A binder for this site on an archaeal VapC9 PIN-like domain-containing protein faces a mixed chemical surface. Leucine, isoleucine and tryptophan side chains lie among acidic residues, an arginine and loops with polar backbone groups. Covering nonpolar surface is generally favorable, but a polar group that loses its water needs a new partner.

Target sequence: MAKVLVDTCGWIAIIEAGLNIDHSMADIVGDFEPVLLQKVLKELERIQSNSTTPLLLELLVSRSEIIDGPEEANHPDDQLVIVASTEKWPVLTVDRLLKQRLIEMNCAYIEVMGGQNLRLVTL

Starting minibinder, 88 residues: SRTLNLIKRSVGTIVKIASKLKKGIKVSKSLIKKGQSLVREMKREIRRLKRIVRRKSGKARREAQRLIRQLKQVINFANFYLARALAQ

Predicted structure:
């Protein structure tokens, strides 16, 4: 079973595109489990509490394994890079700078293409 | 709004079904029927919103389109878990 780290902007892109993460991921990683860092979850909770647009966060949480990131990194992006490089898990993200950091560390990422599809990018 | 309240109710029921499946707890027939009823209600709401999309422009049209996308996404999650509950 493949594991995929979920970045805050990655989940928002899924919601805005109207994608079903289970269906869309089947084509690129097959059967998978989303992994949600506590810092990313807290960021999504704050965004949802401040927004009139539902992020369907309860569905993401019910679907996900939730883990603590490494405490030596304060920023969620830093934690994502550390965990992705250690565990060899791809990261779902649309953040250009995070994608660049992941590629530099030989880590894969998954992006939303044209608002309708997911693409796995590896080296 | 009526659409957002329907989404909220539907997500609540779907999360209950998902939680029971994850724990290996049998999902009751009544909970499955409730989920199926909410899917039908969401499909009716999509039809209502599609009429707004045809008649309106600007902000009202864009909001209706956004709500349709959200309803479709919740329906997709509901169908995923309902299928698993029926196969238990």
């Amino acid at each position: 079973m493949a594991k995929v780290l979920v970045d805050t902007c990655g989940w928002i892109a899924i919601i805005e595109a109207g994608l079903n993460i289970d269906h869309s991921m089947a084509d690129i990683v097959g059967d998978f489990e989303p992994v949600l860092l506590q810092k990313v979850l807290k960021e999504l909770e704050r965004i949802q509490s401040n927004s009139t647009t539902p992020l369907l966060l309860e569905l993401l949480v019910s679907r996900s394994e939730i883990i603590d990131g490494p405490e030596e990194a304060n920023h969620p992006d830093d934690q994502l890079v550390i965990v992705a490089s250690t565990e060899k898990w791809p990261v779902l993200t649309v953040d250009r700078l995070l994608k660049q950091r992941l590629i530099e560390m030989n880590c894969a990422y998954i992006e939303v293409m044209g608002g309708q599809n997911l693409r796995l990018v590896t080296l | 709004s009526r659409t957002l309240n329907l989404i909220k109710r539907s997500v609540g029921t779907i999360v209950k079904i998902a939680s029971k499946l994850k724990k290996g707890i049998k999902v009751s027939k009544s909970l499955i029927k409730k989920g199926q009823s909410l899917v039908r209600e969401m499909k009716r709401e999509i039809r209502r919103l599609k009429r707004i999309v045809r008649r309106k422009s600007g902000k009202a049209r864009r909001e209706a389109q956004r709500l349709i996308r959200q309803l479709k996404q919740v329906i997709n999650f509901a169908n995923f878990y309902l299928a698993r509950a029926l196969a238990q």

All structures and outcomes here are computed, and none has been checked by experiment.

The binder meets the target with helices 1 and 3. From helix 1, Val11 and Ile14 rest on target Leu59, and Val15 on target Glu58. Helix 3 contributes Gln70, Gln73, Phe77 and Phe80. Mutations are always in the binder, and each variant is built on and compared with the best design so far, which I call the template.

## Variant 1: position 22

The mutation p.Lys22Thr shortens a helix 1 lysine that only grazes target Ser62 and Ser64. Given this change, the model expects diminished binding, so the starting design remains the template.

Thr22 keeps a faint contact with target Ser62, and binder Tyr81 now leans on target Arg63. Such light contacts explain little, though threonine may lack the reach to engage the polar groups here.

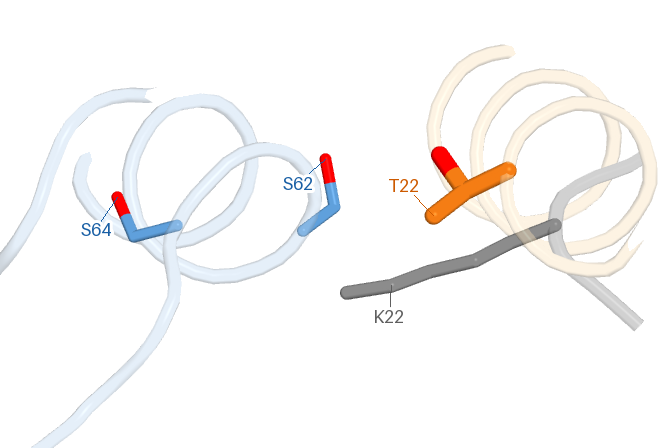
The site of p.Lys22Thr, with the old side chain in gray, the new one in orange, and target Ser62 and Ser64 in blue. Throughout, dashed lines are the polar contacts of just the one model drawn; some don't hold up in repeat predictions, and the text doesn't count them.

## Variant 2: positions 14 and 73

Here p.Ile14Thr comes with p.Gln73Ile. Ile14 lies against target Leu59, while Gln73 hydrogen-bonds to the backbone of target Ile14 and Leu19 and touches Ile15 and Gly18. The model suggests that the pair enhances recognition of the target, and both mutations enter the template.

Thr14 still meets target Leu59. Ile73 gives up the hydrogen bonds but covers target Ile15, Gly18 and now Leu56. Nearby, binder Arg69 bonds to the backbone of target Glu16 and touches Ala17, and binder Gln70 bonds to the backbone of target Pro54. Isoleucine plausibly suits this nonpolar patch better than an amide does, although neither mutation is tested alone.

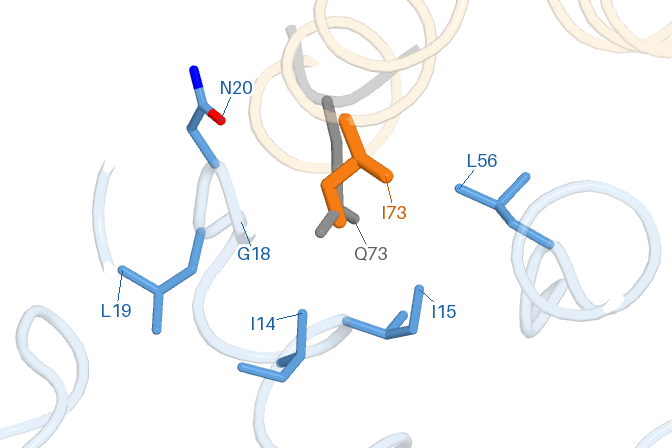
The mutation p.Gln73Ile among target Ile14, Ile15, Gly18, Leu19 and Leu56.

## Variant 3: positions 11 and 77

This variant pairs p.Val11Ala with p.Phe77Trp. Val11 contacts target Glu58 and Leu59, and Phe77 sits among target Trp11, Ile21, Leu59 and Arg63. The result is a large loss of predicted affinity, and the template stays.

The model cannot place this binder reliably, so there are no new contacts to read. Alanine may leave a gap over target Leu59, the larger indole may not fit, or both.

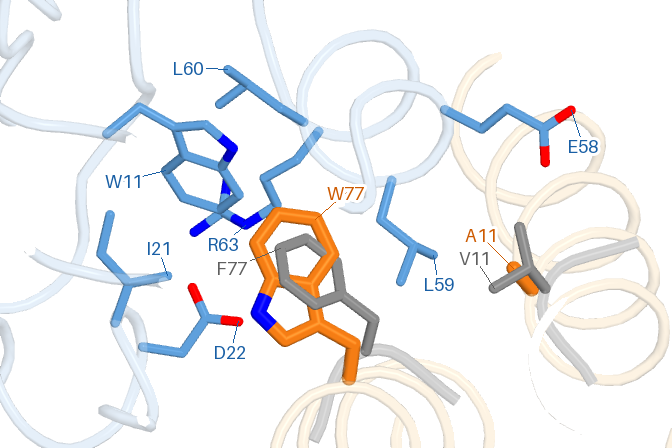
The mutations p.Phe77Trp and p.Val11Ala, with target residues including Trp11, Ile21, Glu58, Leu59 and Arg63.

## Variant 4: positions 11, 18 and 81

The mutations are p.Val11Ile, p.Ala18Glu and p.Tyr81Val. Val11 rests on target Glu58 and Leu59, Ala18 brushes target Ser62, and Tyr81 hydrogen-bonds to that serine's backbone and side chain. As a result of these changes, computed affinity falls sharply, and none is kept.

No trustworthy complex emerges. Valine cannot reproduce the tyrosine's hydrogen bonds, and the larger helix 1 residues could crowd the interface, but these effects cannot be separated.

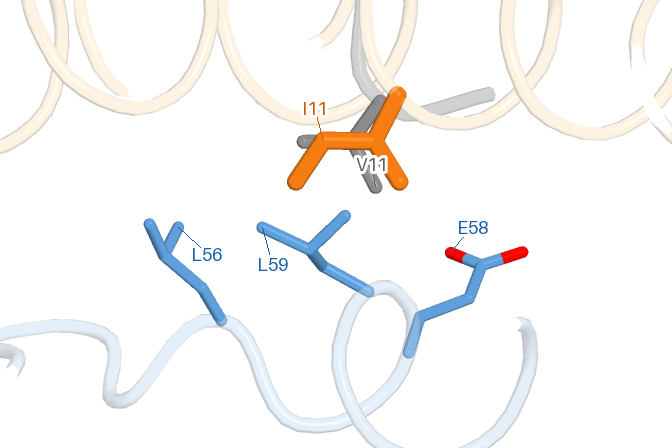
The mutation p.Val11Ile beside target Leu56, Glu58 and Leu59.

## Variant 5: positions 4, 22 and 69

This variant combines p.Leu4Tyr, p.Lys22Val and p.Arg69Met. Leu4 just reaches target Pro54, and in this template Lys22 hydrogen-bonds to the backbone of target Ser62. Arg69 bonds to the backbone of target Glu16 and lies over Ala17 and Gly18. Given these mutations, the model expects greatly diminished binding, so the template is unchanged.

The binding orientation is too uncertain to inspect. Neither valine nor methionine has a side-chain donor, so lost bonds to the target backbone are one possible cause.

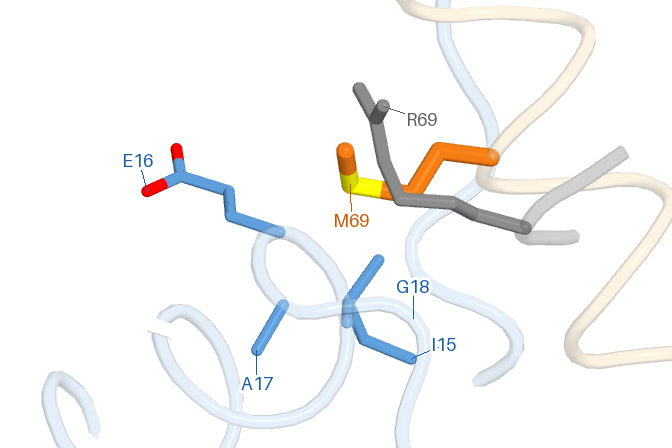
The mutation p.Arg69Met next to target Ile15, Glu16, Ala17 and Gly18.

## Variant 6: positions 18 and 70

Now p.Ala18Glu accompanies p.Gln70Leu. Ala18 makes glancing contact with target Ser62, while Gln70 rests on target Pro54 and bonds to its backbone. The model suggests that the pair severely hinders recognition, and it is dropped.

Glu18 hydrogen-bonds to target Ser62 and presses against Ser62 and Arg63. Leu70 touches target Thr53 and Pro54 without the backbone bond. Elsewhere, binder Arg69, Phe77 and Phe80 lose contact with target Ala17, Trp11 and Arg63, respectively. Both variants containing Glu18 fare very poorly, which suggests, without isolating it, that a long acidic side chain here disturbs the binder's seating.

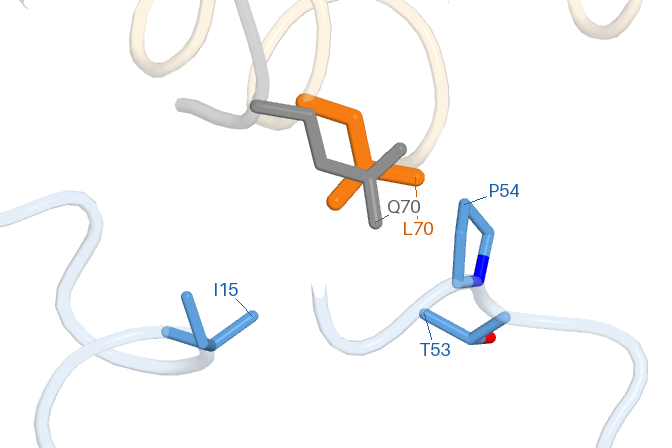
The mutation p.Gln70Leu with target Ile15, Thr53 and Pro54.

## Variant 7: positions 69, 73 and 77

Helix 3 receives p.Arg69Pro, p.Ile73Leu and p.Phe77Leu. Arg69 runs along target Glu16 to Gly18, Ile73 covers target Ile15, Gly18 and Leu56, and Phe77 meets target Trp11, Ile21, Leu59 and Arg63. The variant shows a heavy loss of predicted affinity and is not carried forward.

The model finds no convincing way to dock it. Proline inside a helix breaks backbone hydrogen bonding, making it a natural suspect, though the leucines also reshape the nonpolar face.

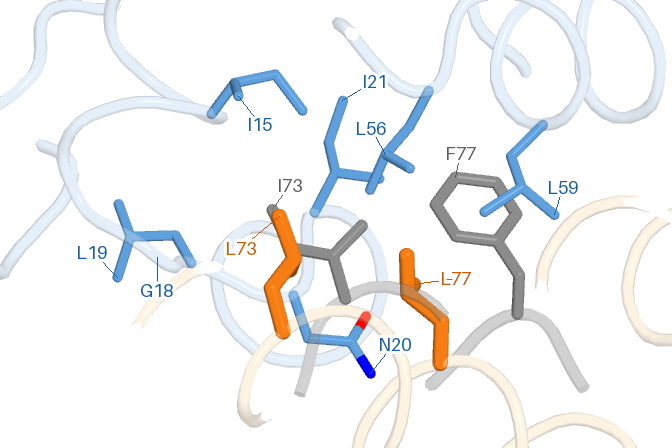
The mutations p.Ile73Leu and p.Phe77Leu, with target residues including Ile15, Gly18, Ile21, Leu56 and Leu59.

## Variant 8: position 76

The mutation p.Asn76His replaces a helix 3 asparagine that rests against target Asn20. As a result, predicted affinity increases greatly, and this variant becomes the template.

His76 both packs against and hydrogen-bonds to target Asn20 and Asp22. Because it is the only change, the credit belongs here. The imidazole probably reaches a little farther than the amide, offering a flat surface and polar nitrogens to a patch that can use both.

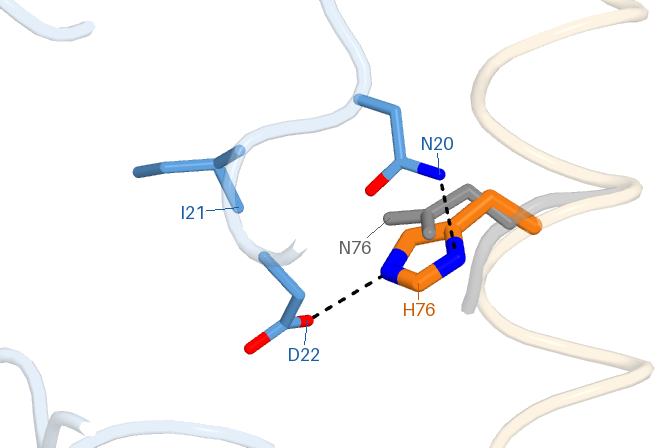
The mutation p.Asn76His facing target Asn20, Ile21 and Asp22.

## Variant 9: positions 70 and 76

Here p.Gln70Leu is combined with p.His76Ser. Gln70 touches target Pro54 and bonds to its backbone, and His76 bonds to target Asn20 and Asp22. Given both mutations, the model expects weaker binding, so the template stands.

Leu70 contacts target Pro54 and Leu56, while Ser76 touches only target Asn20, without a hydrogen bond. Binder Phe77 picks up target Ile21, and binder Arg66 leaves target Thr53. Serine is probably too short to replace histidine, though Leu70 may contribute.

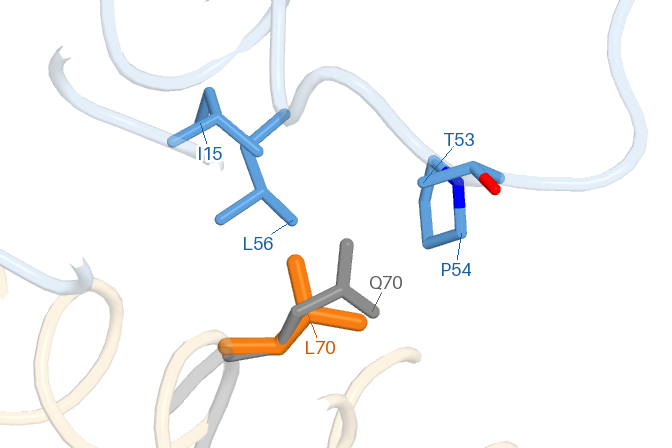
The mutation p.Gln70Leu near target Ile15, Thr53, Pro54 and Leu56.

## Variant 10: positions 66, 70 and 81

This variant carries p.Arg66Met, p.Gln70Arg and p.Tyr81Phe, all on helix 3. Arg66 touches target Thr53, Gln70 engages target Pro54, and Tyr81 hydrogen-bonds to the side chain of target Ser62 and the backbone of Ser62 and Arg63. The outcome is a gain in predicted affinity, and all three join the template.

Met66 stays on target Thr53. Arg70 bonds to the backbone of target Ile15 and Pro54, lies against those residues and Leu56, and forms a salt bridge with target Glu16. Phe81 trades hydrogen bonds for packing against target Ser62 and Arg63, and binder Val74 gains target Leu59. Arginine's long stem and charged tip look well matched to this mixed patch, but the gain belongs to the set.

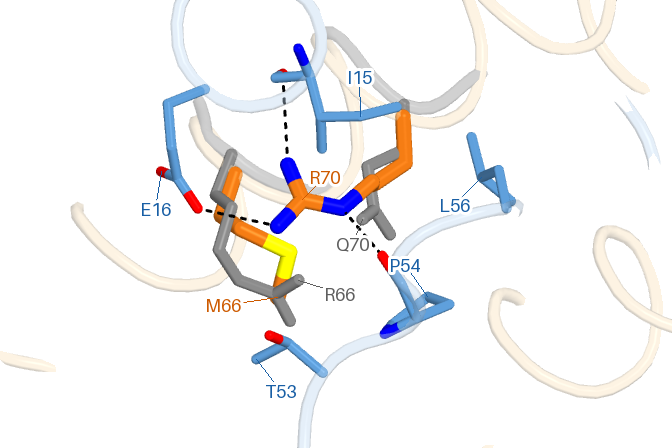
The mutations p.Gln70Arg and p.Arg66Met with target Ile15, Glu16, Thr53, Pro54 and Leu56.

## Variant 11: positions 14 and 70

The mutations are p.Thr14Val and p.Arg70Leu. Thr14 sits on target Leu59, and Arg70 spans target Ile15, Glu16, Pro54 and Leu56. With these changes, computed affinity roughly holds, and the template is retained.

Val14 keeps target Leu59. Leu70 keeps target Pro54 and Leu56 but makes no polar bonds, and binder Met66 loses target Thr53. Arginine's salt bridge therefore seems dispensable here. Its benefit may be offset by the cost of shedding water, or Val14 may compensate for its loss.

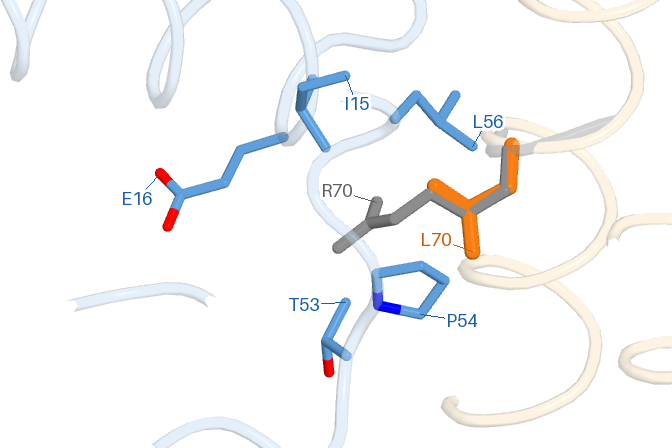
The mutation p.Arg70Leu amid target Ile15, Glu16, Thr53, Pro54 and Leu56.

## Variant 12: position 16

The mutation p.Lys16Glu reverses the charge of a helix 1 residue with no consistent target partner. The model suggests that recognition is essentially unaffected, and Lys16 stays.

Glu16 makes no lasting contact either, which likely explains why its charge matters so little.

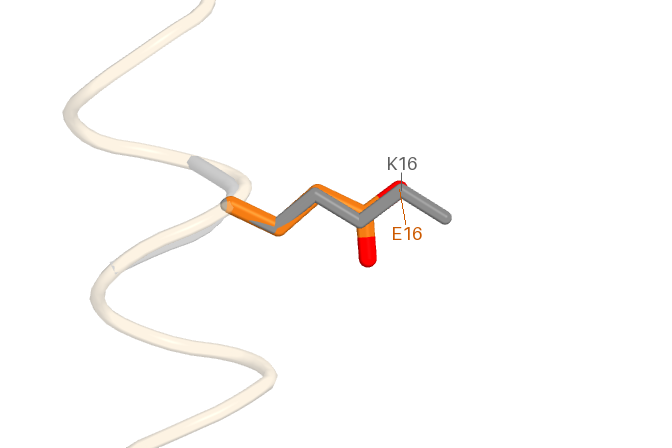
The mutation p.Lys16Glu, with no target residue near enough to draw.

## Variant 13: position 74

With p.Val74Phe, a ring replaces a helix 3 valine that contacts target Leu56 and Leu59. Predicted affinity is about level with the template, which keeps Val74.

Phe74 retains those partners and adds target Thr52 and Leu55. On helix 1, binder Leu4 moves from target Pro54 to Ser51, and binder Ile7 and Lys8 meet target Leu55. Meanwhile, binder Val15 and Met66 lose target Glu58 and Thr53, respectively. The gains and losses appear to cancel.

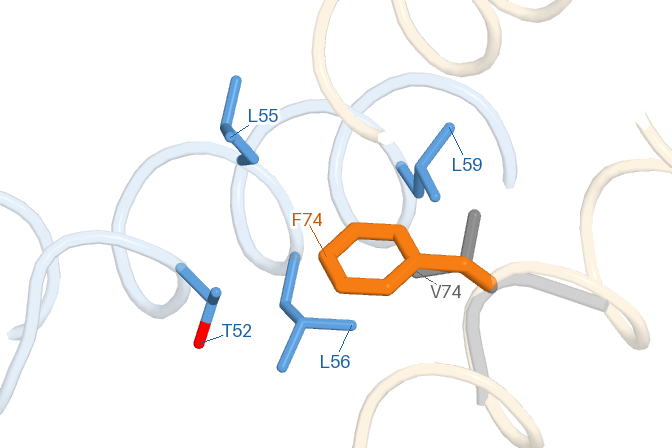
The mutation p.Val74Phe against target Thr52, Leu55, Leu56 and Leu59.

## Variant 14: position 73

The mutation p.Ile73Val trims the side chain covering target Ile15, Gly18 and Leu56. Modelled affinity holds about steady as a result, and Ile73 remains.

Val73 reaches the same target residues, so isoleucine's extra carbon seems to add little.

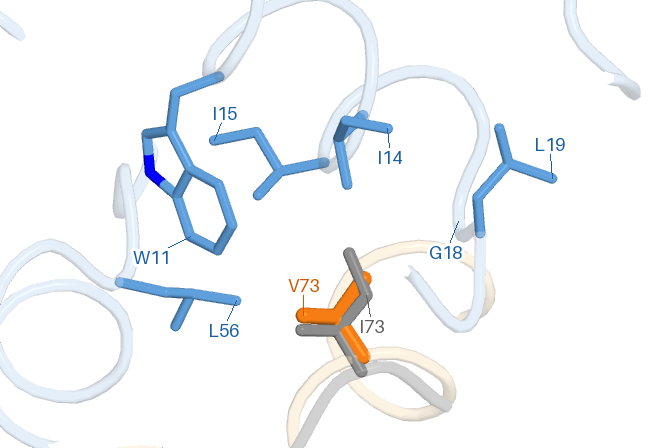
The mutation p.Ile73Val, with target residues including Trp11, Ile15, Gly18 and Leu56.

## Variant 15: position 80

Here p.Phe80Tyr adds a hydroxyl to the helix 3 ring lying against target Asp22 and Arg63. Given this mutation, the model expects largely unaltered binding, and the template keeps Phe80.

Tyr80 preserves the packing and adds a hydrogen bond to target Arg63. That bond may simply replace ones the same groups would make with water.

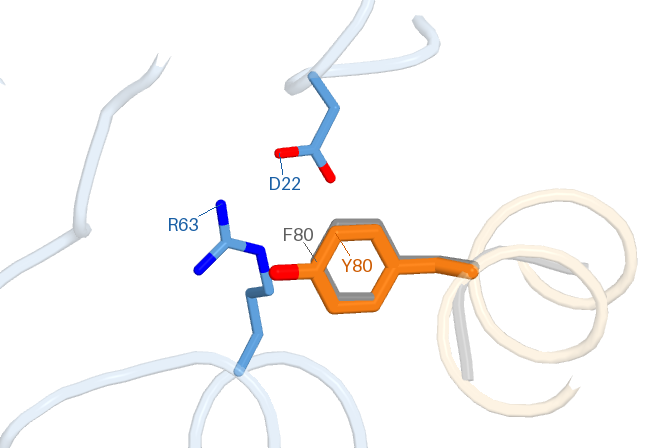
The mutation p.Phe80Tyr alongside target Asp22 and Arg63.

## Variant 16: positions 15, 76 and 80

This variant combines p.Val15Met, p.His76Leu and p.Phe80Arg. Val15 touches target Glu58, His76 bonds to target Asn20 and Asp22, and Phe80 lies on target Asp22 and Arg63. The model suggests that the combination strongly hinders recognition, and the template stays.

No dependable bound arrangement is found. Leucine cannot make histidine's hydrogen bonds, and Arg80 might be repelled by target Arg63, but no single mutation can be blamed.

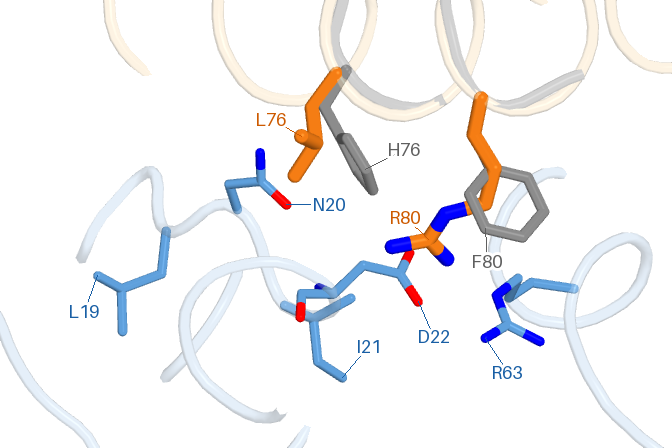
The mutations p.Phe80Arg and p.His76Leu laid onto the template's pose, with target Leu19, Asn20, Ile21, Asp22 and Arg63.

## What the predictions favor

The best design overall is variant 10, which has a confidently modelled interface and is predicted to bind far better than the start. It carries p.Ile14Thr, p.Arg66Met, p.Gln70Arg, p.Gln73Ile, p.Asn76His and p.Tyr81Phe.

Its sequence: SRTLNLIKRSVGTTVKIASKLKKGIKVSKSLIKKGQSLVREMKREIRRLKRIVRRKSGKARREAQMLIRRLKIVIHFANFFLARALAQ

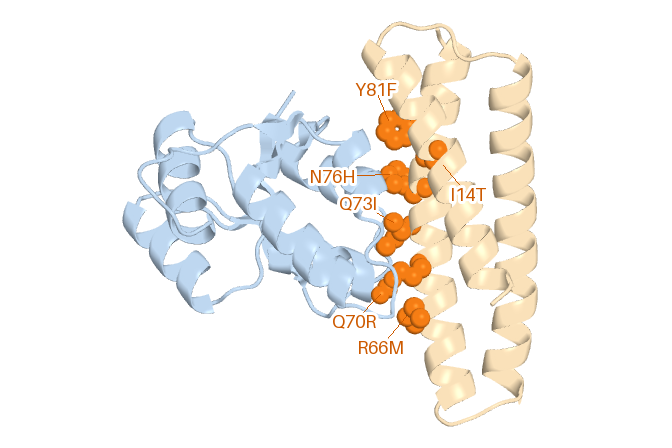
The whole final complex, with the target in pale blue, the binder in pale orange, and side chains that differ from the start as orange spheres.

The predictions favor a nonpolar center on helix 3, where binder Ile73, Val74 and Phe77 together cover target Trp11, Ile15, Gly18, Leu56 and Leu59. Valine serves about as well at 73, as does phenylalanine at 74. From helix 1, compact Val11, Thr14 and Val15 cover target Glu58 and Leu59. Aromatic rings at binder positions 80 and 81 lie around target Arg63, with no apparent need for a hydroxyl.

Around that center, the model favors polar side chains with enough reach. The clearest case is histidine at 76, facing target Asn20 and Asp22. Lysine is preferred to threonine at 22, and in the best design it bonds to the backbone of target Val61, Ser62 and Ser64. Binder Arg69 and Arg70 also bond to the target backbone, although leucine at 70 is tolerated alongside Val14.

The predictions argue against shortening Lys22 to threonine. On the weaker evidence of combined mutations, they also disfavor glutamate at 18, proline within helix 3, giving up the hydrogen bonds at 69 or 76, resizing Val11 or Phe77, and removing the rings at 80 or 81. Extra contacts alone, as with Phe74 or Tyr80, do not ensure better predicted binding.